User: Which surface of the target does this binder cover?

Advisor: It covers a patch of strands and neighbouring loops on a CUB domain of mouse bone morphogenetic protein 1. The binder is a nanobody, which meets that patch with its framework as well as its CDR loops. All structures and outcomes here are computed, and no experiment supports them.

User: These are the starting sequences, each numbered sequentially along its chain, with no antibody numbering scheme.

Target: CGGQVRADVKTKDLYSHAQFGDNNYPGGVDCEWVIVAEEGYGVELVFQTFEVEEETDCGYDYIELFDGYDSTAPRLGRYCGSGPPEEVYSAGDSVLVKFHSDDTISKKGFHLRYTST

Starting nanobody: EVQLVESGGGLVQTGGSLRLSCTASGSVSSIRLWGWYRQVPGTQYELVAGIYINGTIRYEDSVKGRFTISRDNAKNTLYLQMNSLKPEDTGMYYCAGYERLASDYSWGQGTQVTVSS

The first trial is R32G, in CDR1. How does it fare?

Advisor: It ranks far lower than the start. The binder's Arg32 hydrogen-bonds to the backbone of target Ser90 and Ala91 and rests against Ala91. Glycine has no side chain to do either job, and the model cannot place the variant reliably.

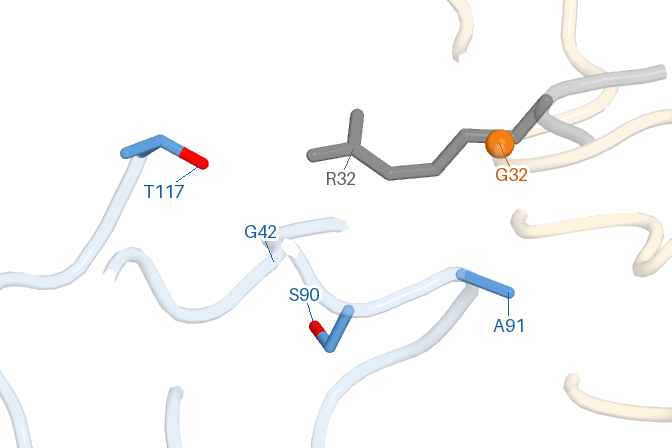
R32G beside target Ser90 and Ala91, with the old side chain gray, the new one orange and target residues blue. These views use one predicted model apiece and draw its polar contacts as dashes; only those that persist from model to model count as bonds in the text.

User: What about S103R, in CDR3?

Advisor: By the model, this variant is more likely to bind, and it becomes the working design. Serine only grazes target Glu39, whereas arginine lies against it and forms salt bridges with Glu39 and Asp93. A long, positive side chain appears to suit this acidic spot. Elsewhere, the binder's Leu47 gains contact with target Leu76, and its Thr56 with target Tyr89.

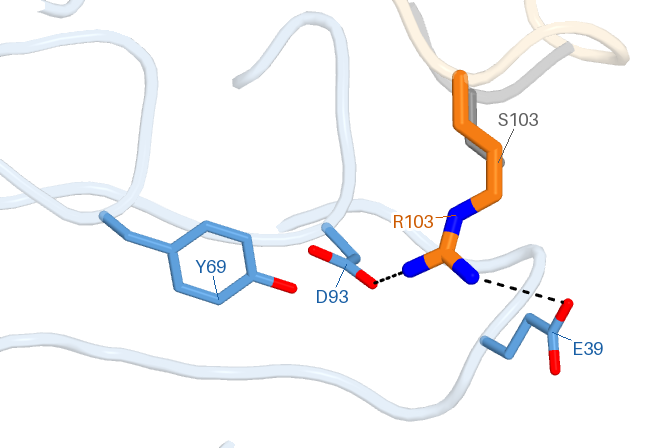
S103R with target Glu39, Tyr69 and Asp93.

User: And Y98Q, also in CDR3?

Advisor: That ranks far below the working design. The binder's Tyr98 lies against target Ala91 and Gly92, small residues that can let a flat ring approach the backbone. Flexible, polar glutamine is probably a poor replacement for that surface, and no dependable complex emerges.

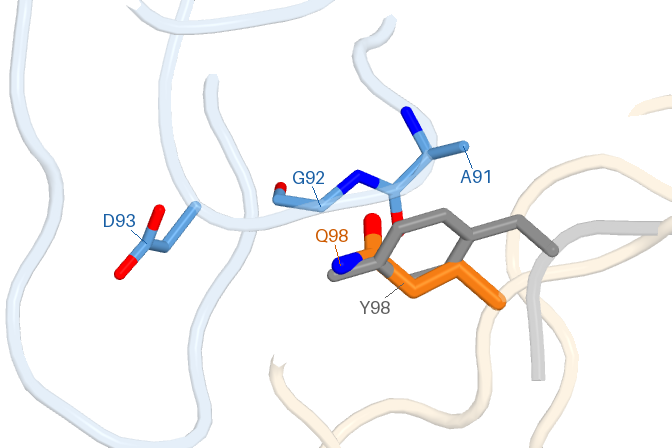
Y98Q near target Ala91, Gly92 and Asp93.

User: How does R58Y do in CDR2?

Advisor: It is much less likely to bind, by the model. The binder's Arg58 touches target Leu76, forms a salt bridge with Glu86, and hydrogen-bonds to Tyr79 and the Glu87 backbone. Tyrosine bonds to Tyr79 and the Leu76 backbone but loses the glutamate contacts, while binder Arg32 lets go of target Ser90. The rigid ring may fit badly here.

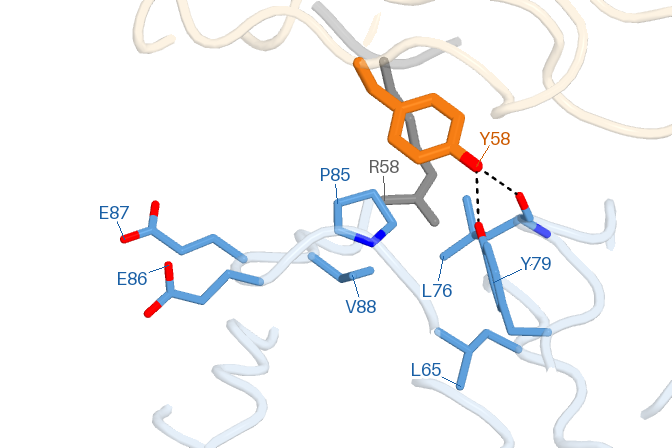
R58Y among target Leu76, Tyr79, Glu86 and Glu87.

User: What happens with R32K?

Advisor: The ranking is essentially unchanged, so Arg32 stays. Lysine keeps the contact and backbone hydrogen bond with target Ala91, though not the bond to Ser90. Binder Tyr105 gains contact with target Asp67, and binder Arg58 loses its bond to Tyr79. Another long, positive hydrogen-bond donor seems sufficient at position 32.

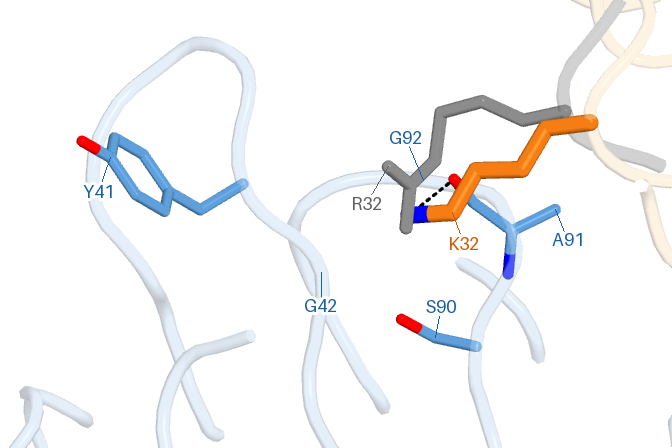
R32K next to target Ser90, Ala91 and Gly92.

User: What does R103F do?

Advisor: It drops the design far down the ranking. Phenylalanine offers bulk but cannot reproduce arginine's salt bridges with target Glu39 and Asp93, and the binder's placement becomes uncertain. This suggests that size alone does not explain the gain from arginine.

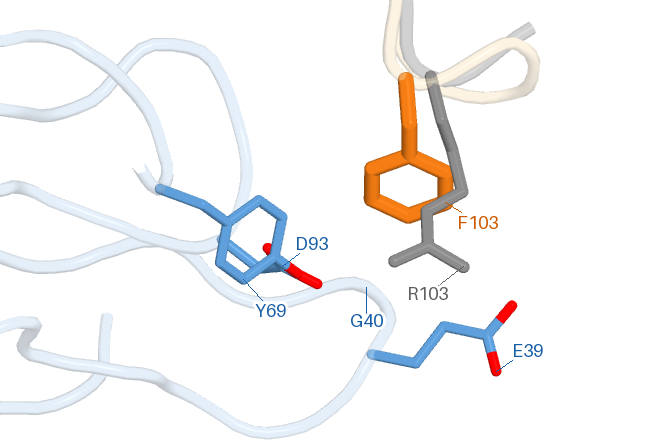
R103F laid onto the earlier design's pose, with target Glu39 and Asp93.

User: How about Y98M?

Advisor: The model rates it much less likely to bind. Methionine touches target Ala91 but misses Gly92. The binder gains contacts with target Pro85 and Asp67, yet its Arg32 loses the bond to Ser90, its Thr56 leaves Tyr89, and its Arg103 sits less closely against Glu39. A hydrophobic chain apparently cannot stand in for the ring.

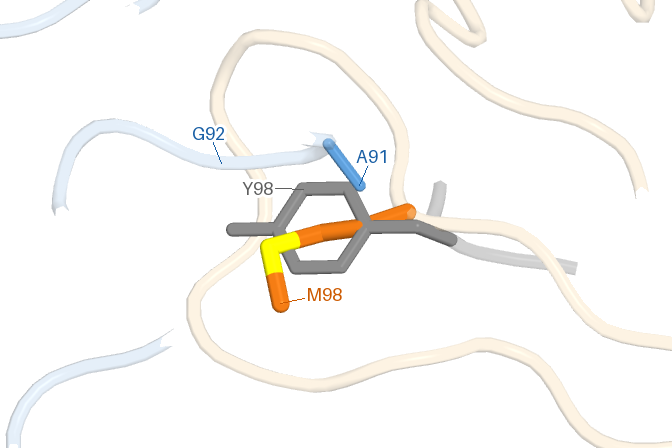
Y98M against target Ala91 and Gly92.

User: And Y98I?

Advisor: Isoleucine ranks far lower too. Tyrosine's contact with target Ala91 and Gly92 gives way to a complex the model cannot resolve with any certainty. A shorter, branched side chain probably fails to cover the same stretch of loop.

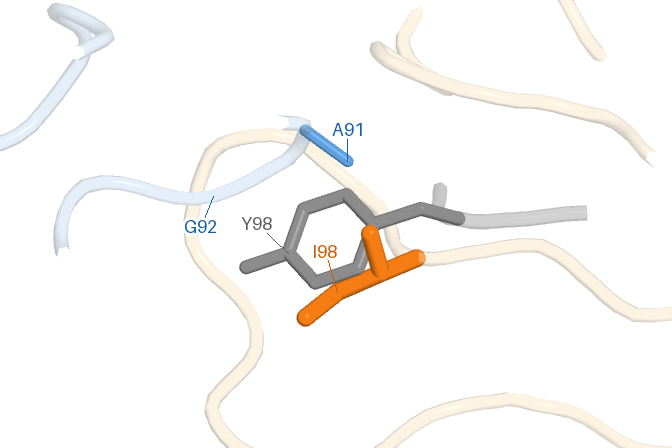
Y98I facing target Ala91 and Gly92.

User: In CDR1, where does L33M land?

Advisor: Below the working design. Leucine and methionine both touch target Ala91, and the variant even adds a hydrogen bond from binder Arg100 to the target Gly40 backbone and a contact between binder Tyr105 and Ala91. The contacts do not explain the decline.

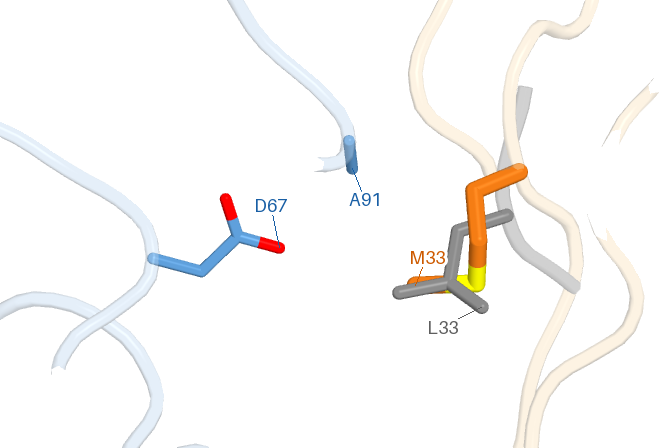
L33M with target Asp67 and Ala91.

User: What comes of N54G, in CDR2?

Advisor: It is less likely to bind, according to the model. Asparagine only brushes target Tyr89, and glycine makes no consistent contact. So small a loss hardly accounts for the result, though added flexibility in the loop could contribute.

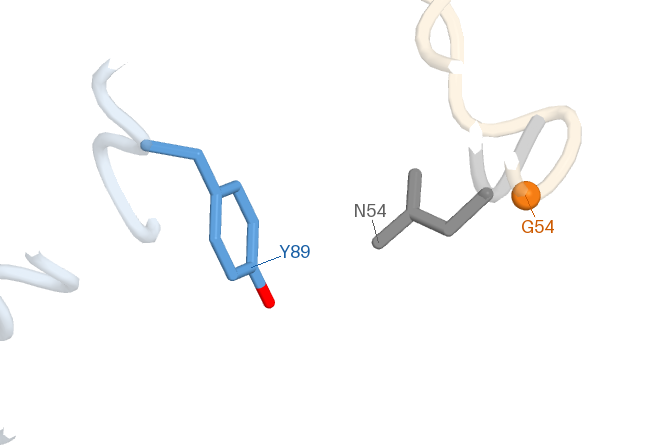
N54G near target Tyr89.

User: How does R58M compare?

Advisor: It ranks about level with the working design, which keeps Arg58. Methionine gives up arginine's contacts with target Leu76, Tyr79, Glu86 and Glu87 and settles against Val88. Meanwhile, binder Arg32 trades its backbone bond to target Ser90 for one to Gly40. Charge therefore seems dispensable at position 58 if a flexible side chain finds nonpolar contact instead.

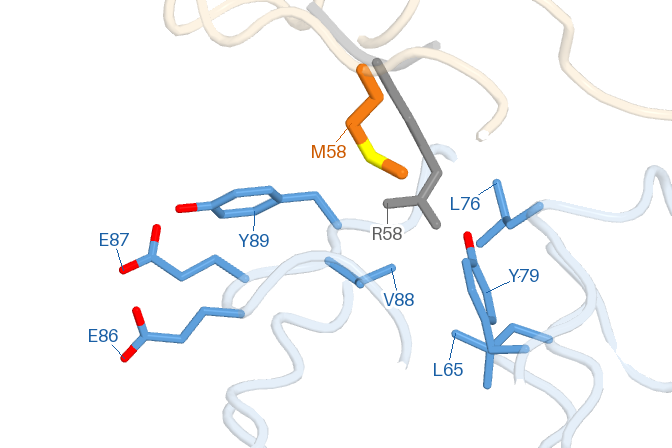
R58M among target Tyr79, Glu86, Glu87 and Val88.

User: What is the outcome for L33R?

Advisor: It ranks much lower. Leucine makes a nonpolar contact with target Ala91, and with arginine the model finds no convincing arrangement of the two proteins. A longer, charged side chain may be hard to accommodate against alanine's methyl group.

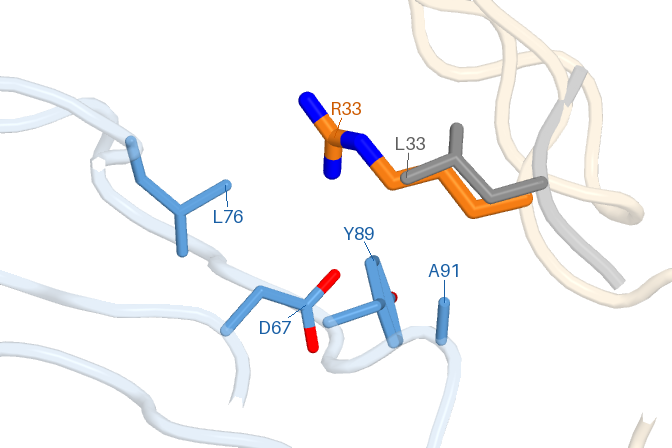
L33R with target Asp67, Tyr89 and Ala91.

User: And Y52T, in CDR2?

Advisor: By the model, binding becomes far less likely. The binder's Tyr52 rests against target Tyr89 and hydrogen-bonds to its backbone, whereas the threonine variant has no reliable placement. Threonine has a hydroxyl too, but presumably lacks the reach and surface to use it in the same way.

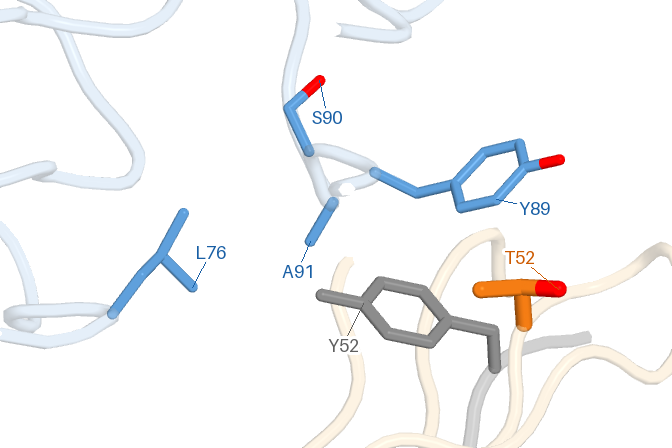
Y52T beside target Tyr89, Ser90 and Ala91.

User: What does Y98T give?

Advisor: A far lower rank. The complex is too uncertain to read new contacts from. Threonine is small and branched, so it probably leaves bare much of the surface that tyrosine covers on target Ala91 and Gly92.

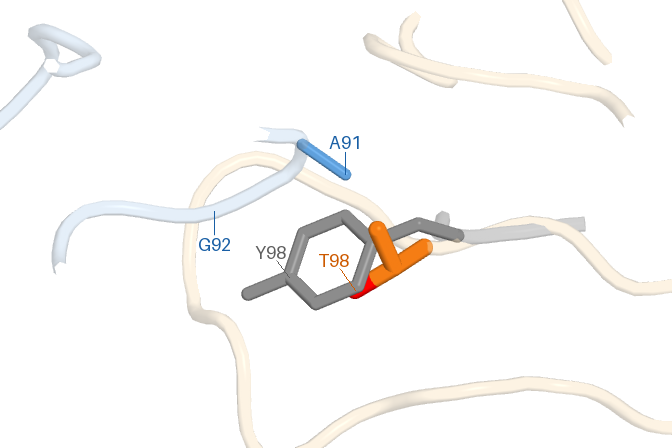
Y98T opposite target Ala91 and Gly92.

User: How does T56R fare, in CDR2?

Advisor: It ranks higher and joins S103R in the working design. Threonine already touches target Tyr89, and arginine keeps that contact while adding a hydrogen bond to the same residue. The gain plausibly comes from a long side chain that can lie along the tyrosine and also offer it a polar tip.

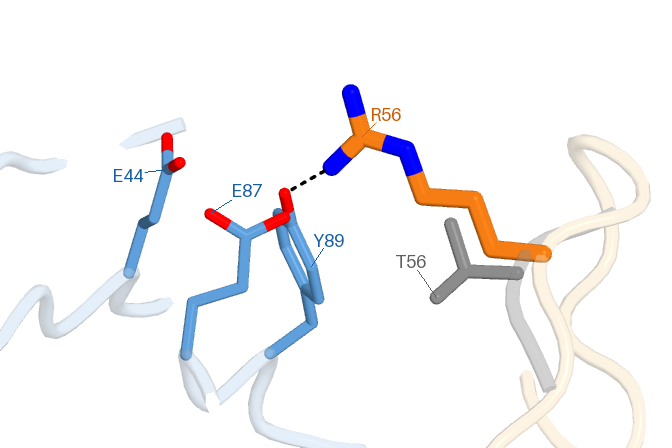
T56R with target Glu44, Glu87 and Tyr89.

User: What about Y52F?

Advisor: The model finds it far less likely to bind than the updated working design. Phenylalanine still touches target Tyr89 but lacks the hydroxyl that bonds to its backbone. Binder Leu47 also leaves target Leu76, binder Arg58 switches from the Glu87 backbone to that of Leu76, and binder Arg32 gains a bond to Thr117. Taken with Y52T, this suggests that position 52 needs ring and hydroxyl together.

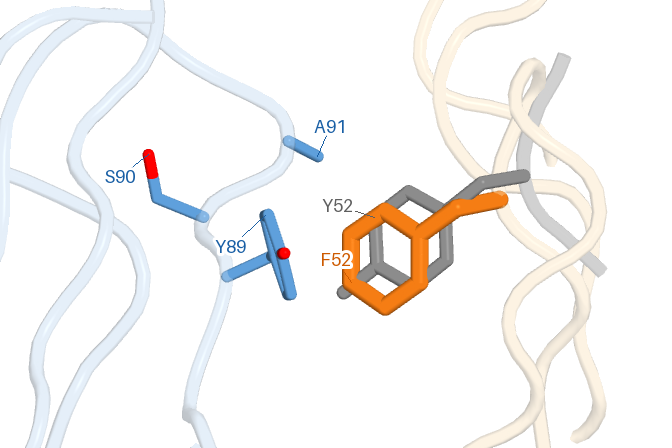
Y52F next to target Tyr89, Ser90 and Ala91.

User: Where does R58Q rank?

Advisor: Lower than the working design. Arginine's hydrogen bonds to target Tyr79 and the Glu87 backbone disappear, and glutamine only skims Val88 and Tyr89. The salt bridge between binder Lys64 and target Glu86 goes as well. Unlike methionine, glutamine seems to gain too little nonpolar contact to compensate.

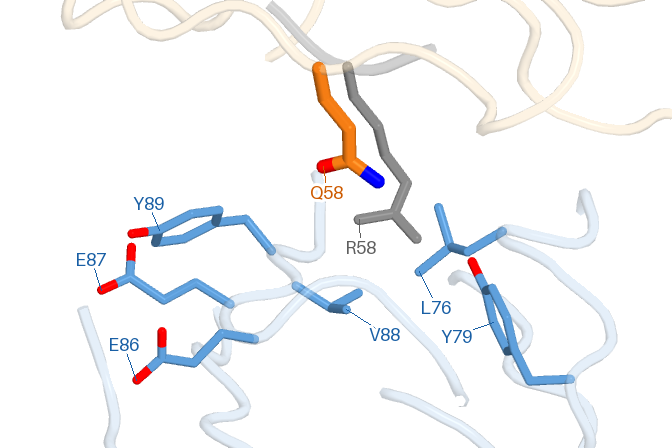
R58Q among target Tyr79, Glu87, Val88 and Tyr89.

User: What happens with L33E?

Advisor: It falls far lower in the ranking. Glutamate puts a charge where leucine meets target Ala91, and the model settles on no trustworthy complex. Since arginine also fares badly, the site appears to disfavor charge of either sign.

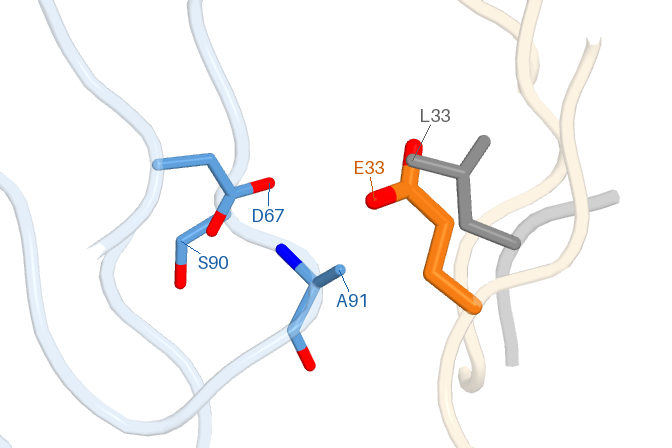
L33E with target Asp67, Ser90 and Ala91.

User: And Y98N?

Advisor: This one is much less likely to bind, by the model. Asparagine touches target Ala91 but not Gly92. Binder Arg32 loses its bond to the Ala91 backbone, and binder Arg103 its salt bridge with Asp93. New contacts from binder Arg56 to target Glu87, and from binder Leu101 to Gly40 and Tyr41, do not make up for the change. Tyrosine may help hold its neighbours in position as well as covering the loop.

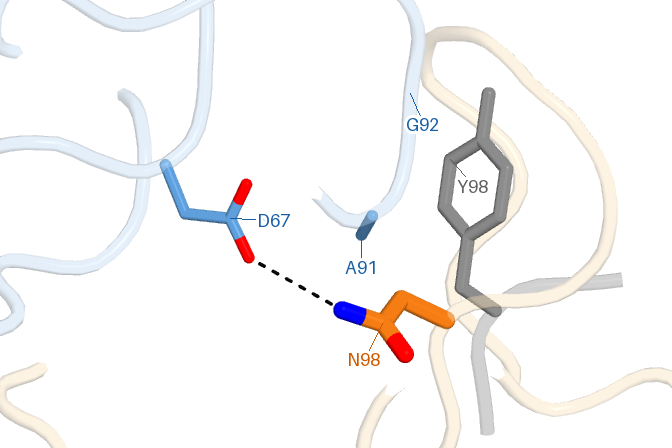
Y98N near target Asp67, Ala91 and Gly92.

User: Which design is best overall?

Advisor: The one carrying S103R+T56R. It ranks far higher than the start, although the model is only moderately confident in its interface.

Final nanobody: EVQLVESGGGLVQTGGSLRLSCTASGSVSSIRLWGWYRQVPGTQYELVAGIYINGRIRYEDSVKGRFTISRDNAKNTLYLQMNSLKPEDTGMYYCAGYERLARDYSWGQGTQVTVSS

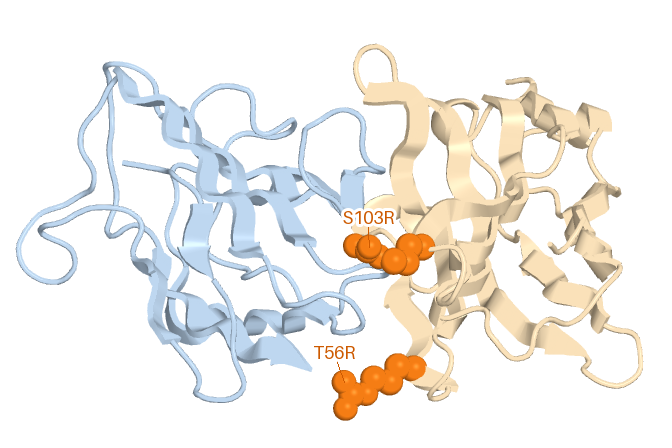
The whole final complex, with the target pale blue, the binder pale orange and the side chains changed by S103R+T56R as orange spheres.

User: So what does this target want from a binder?

Advisor: The predictions favor close coverage of the target loop from Tyr89 to Asp93. On the binder, that means tyrosine at 98 over Ala91 and Gly92, although no other aromatic residue is tested there, and tyrosine at 52 bonding to the Tyr89 backbone. Leucine is preferred at 33, with arginine or lysine at 32 to bond to the loop's backbone. Arginine is favored at 103, for target Glu39 and Asp93, and at 56, for target Tyr89. Position 58 accepts arginine or methionine, the latter tested only before T56R.

The binder's framework supplies another part of the modelled interface. Tyr45 and Leu47 pair backbone to backbone with target Arg75, Glu46 forms a salt bridge with it, and Tyr37 joins Tyr105 of CDR3 against target Pro74. No substitution probes these positions, so their importance is inferred from contacts alone.

The predictions argue against glycine at 32 or 54, charge or methionine at 33, tyrosine or glutamine at 58, and phenylalanine at 103. They also disfavor removing either the ring or the hydroxyl at 52, and replacing the ring at 98 with an aliphatic or smaller polar side chain.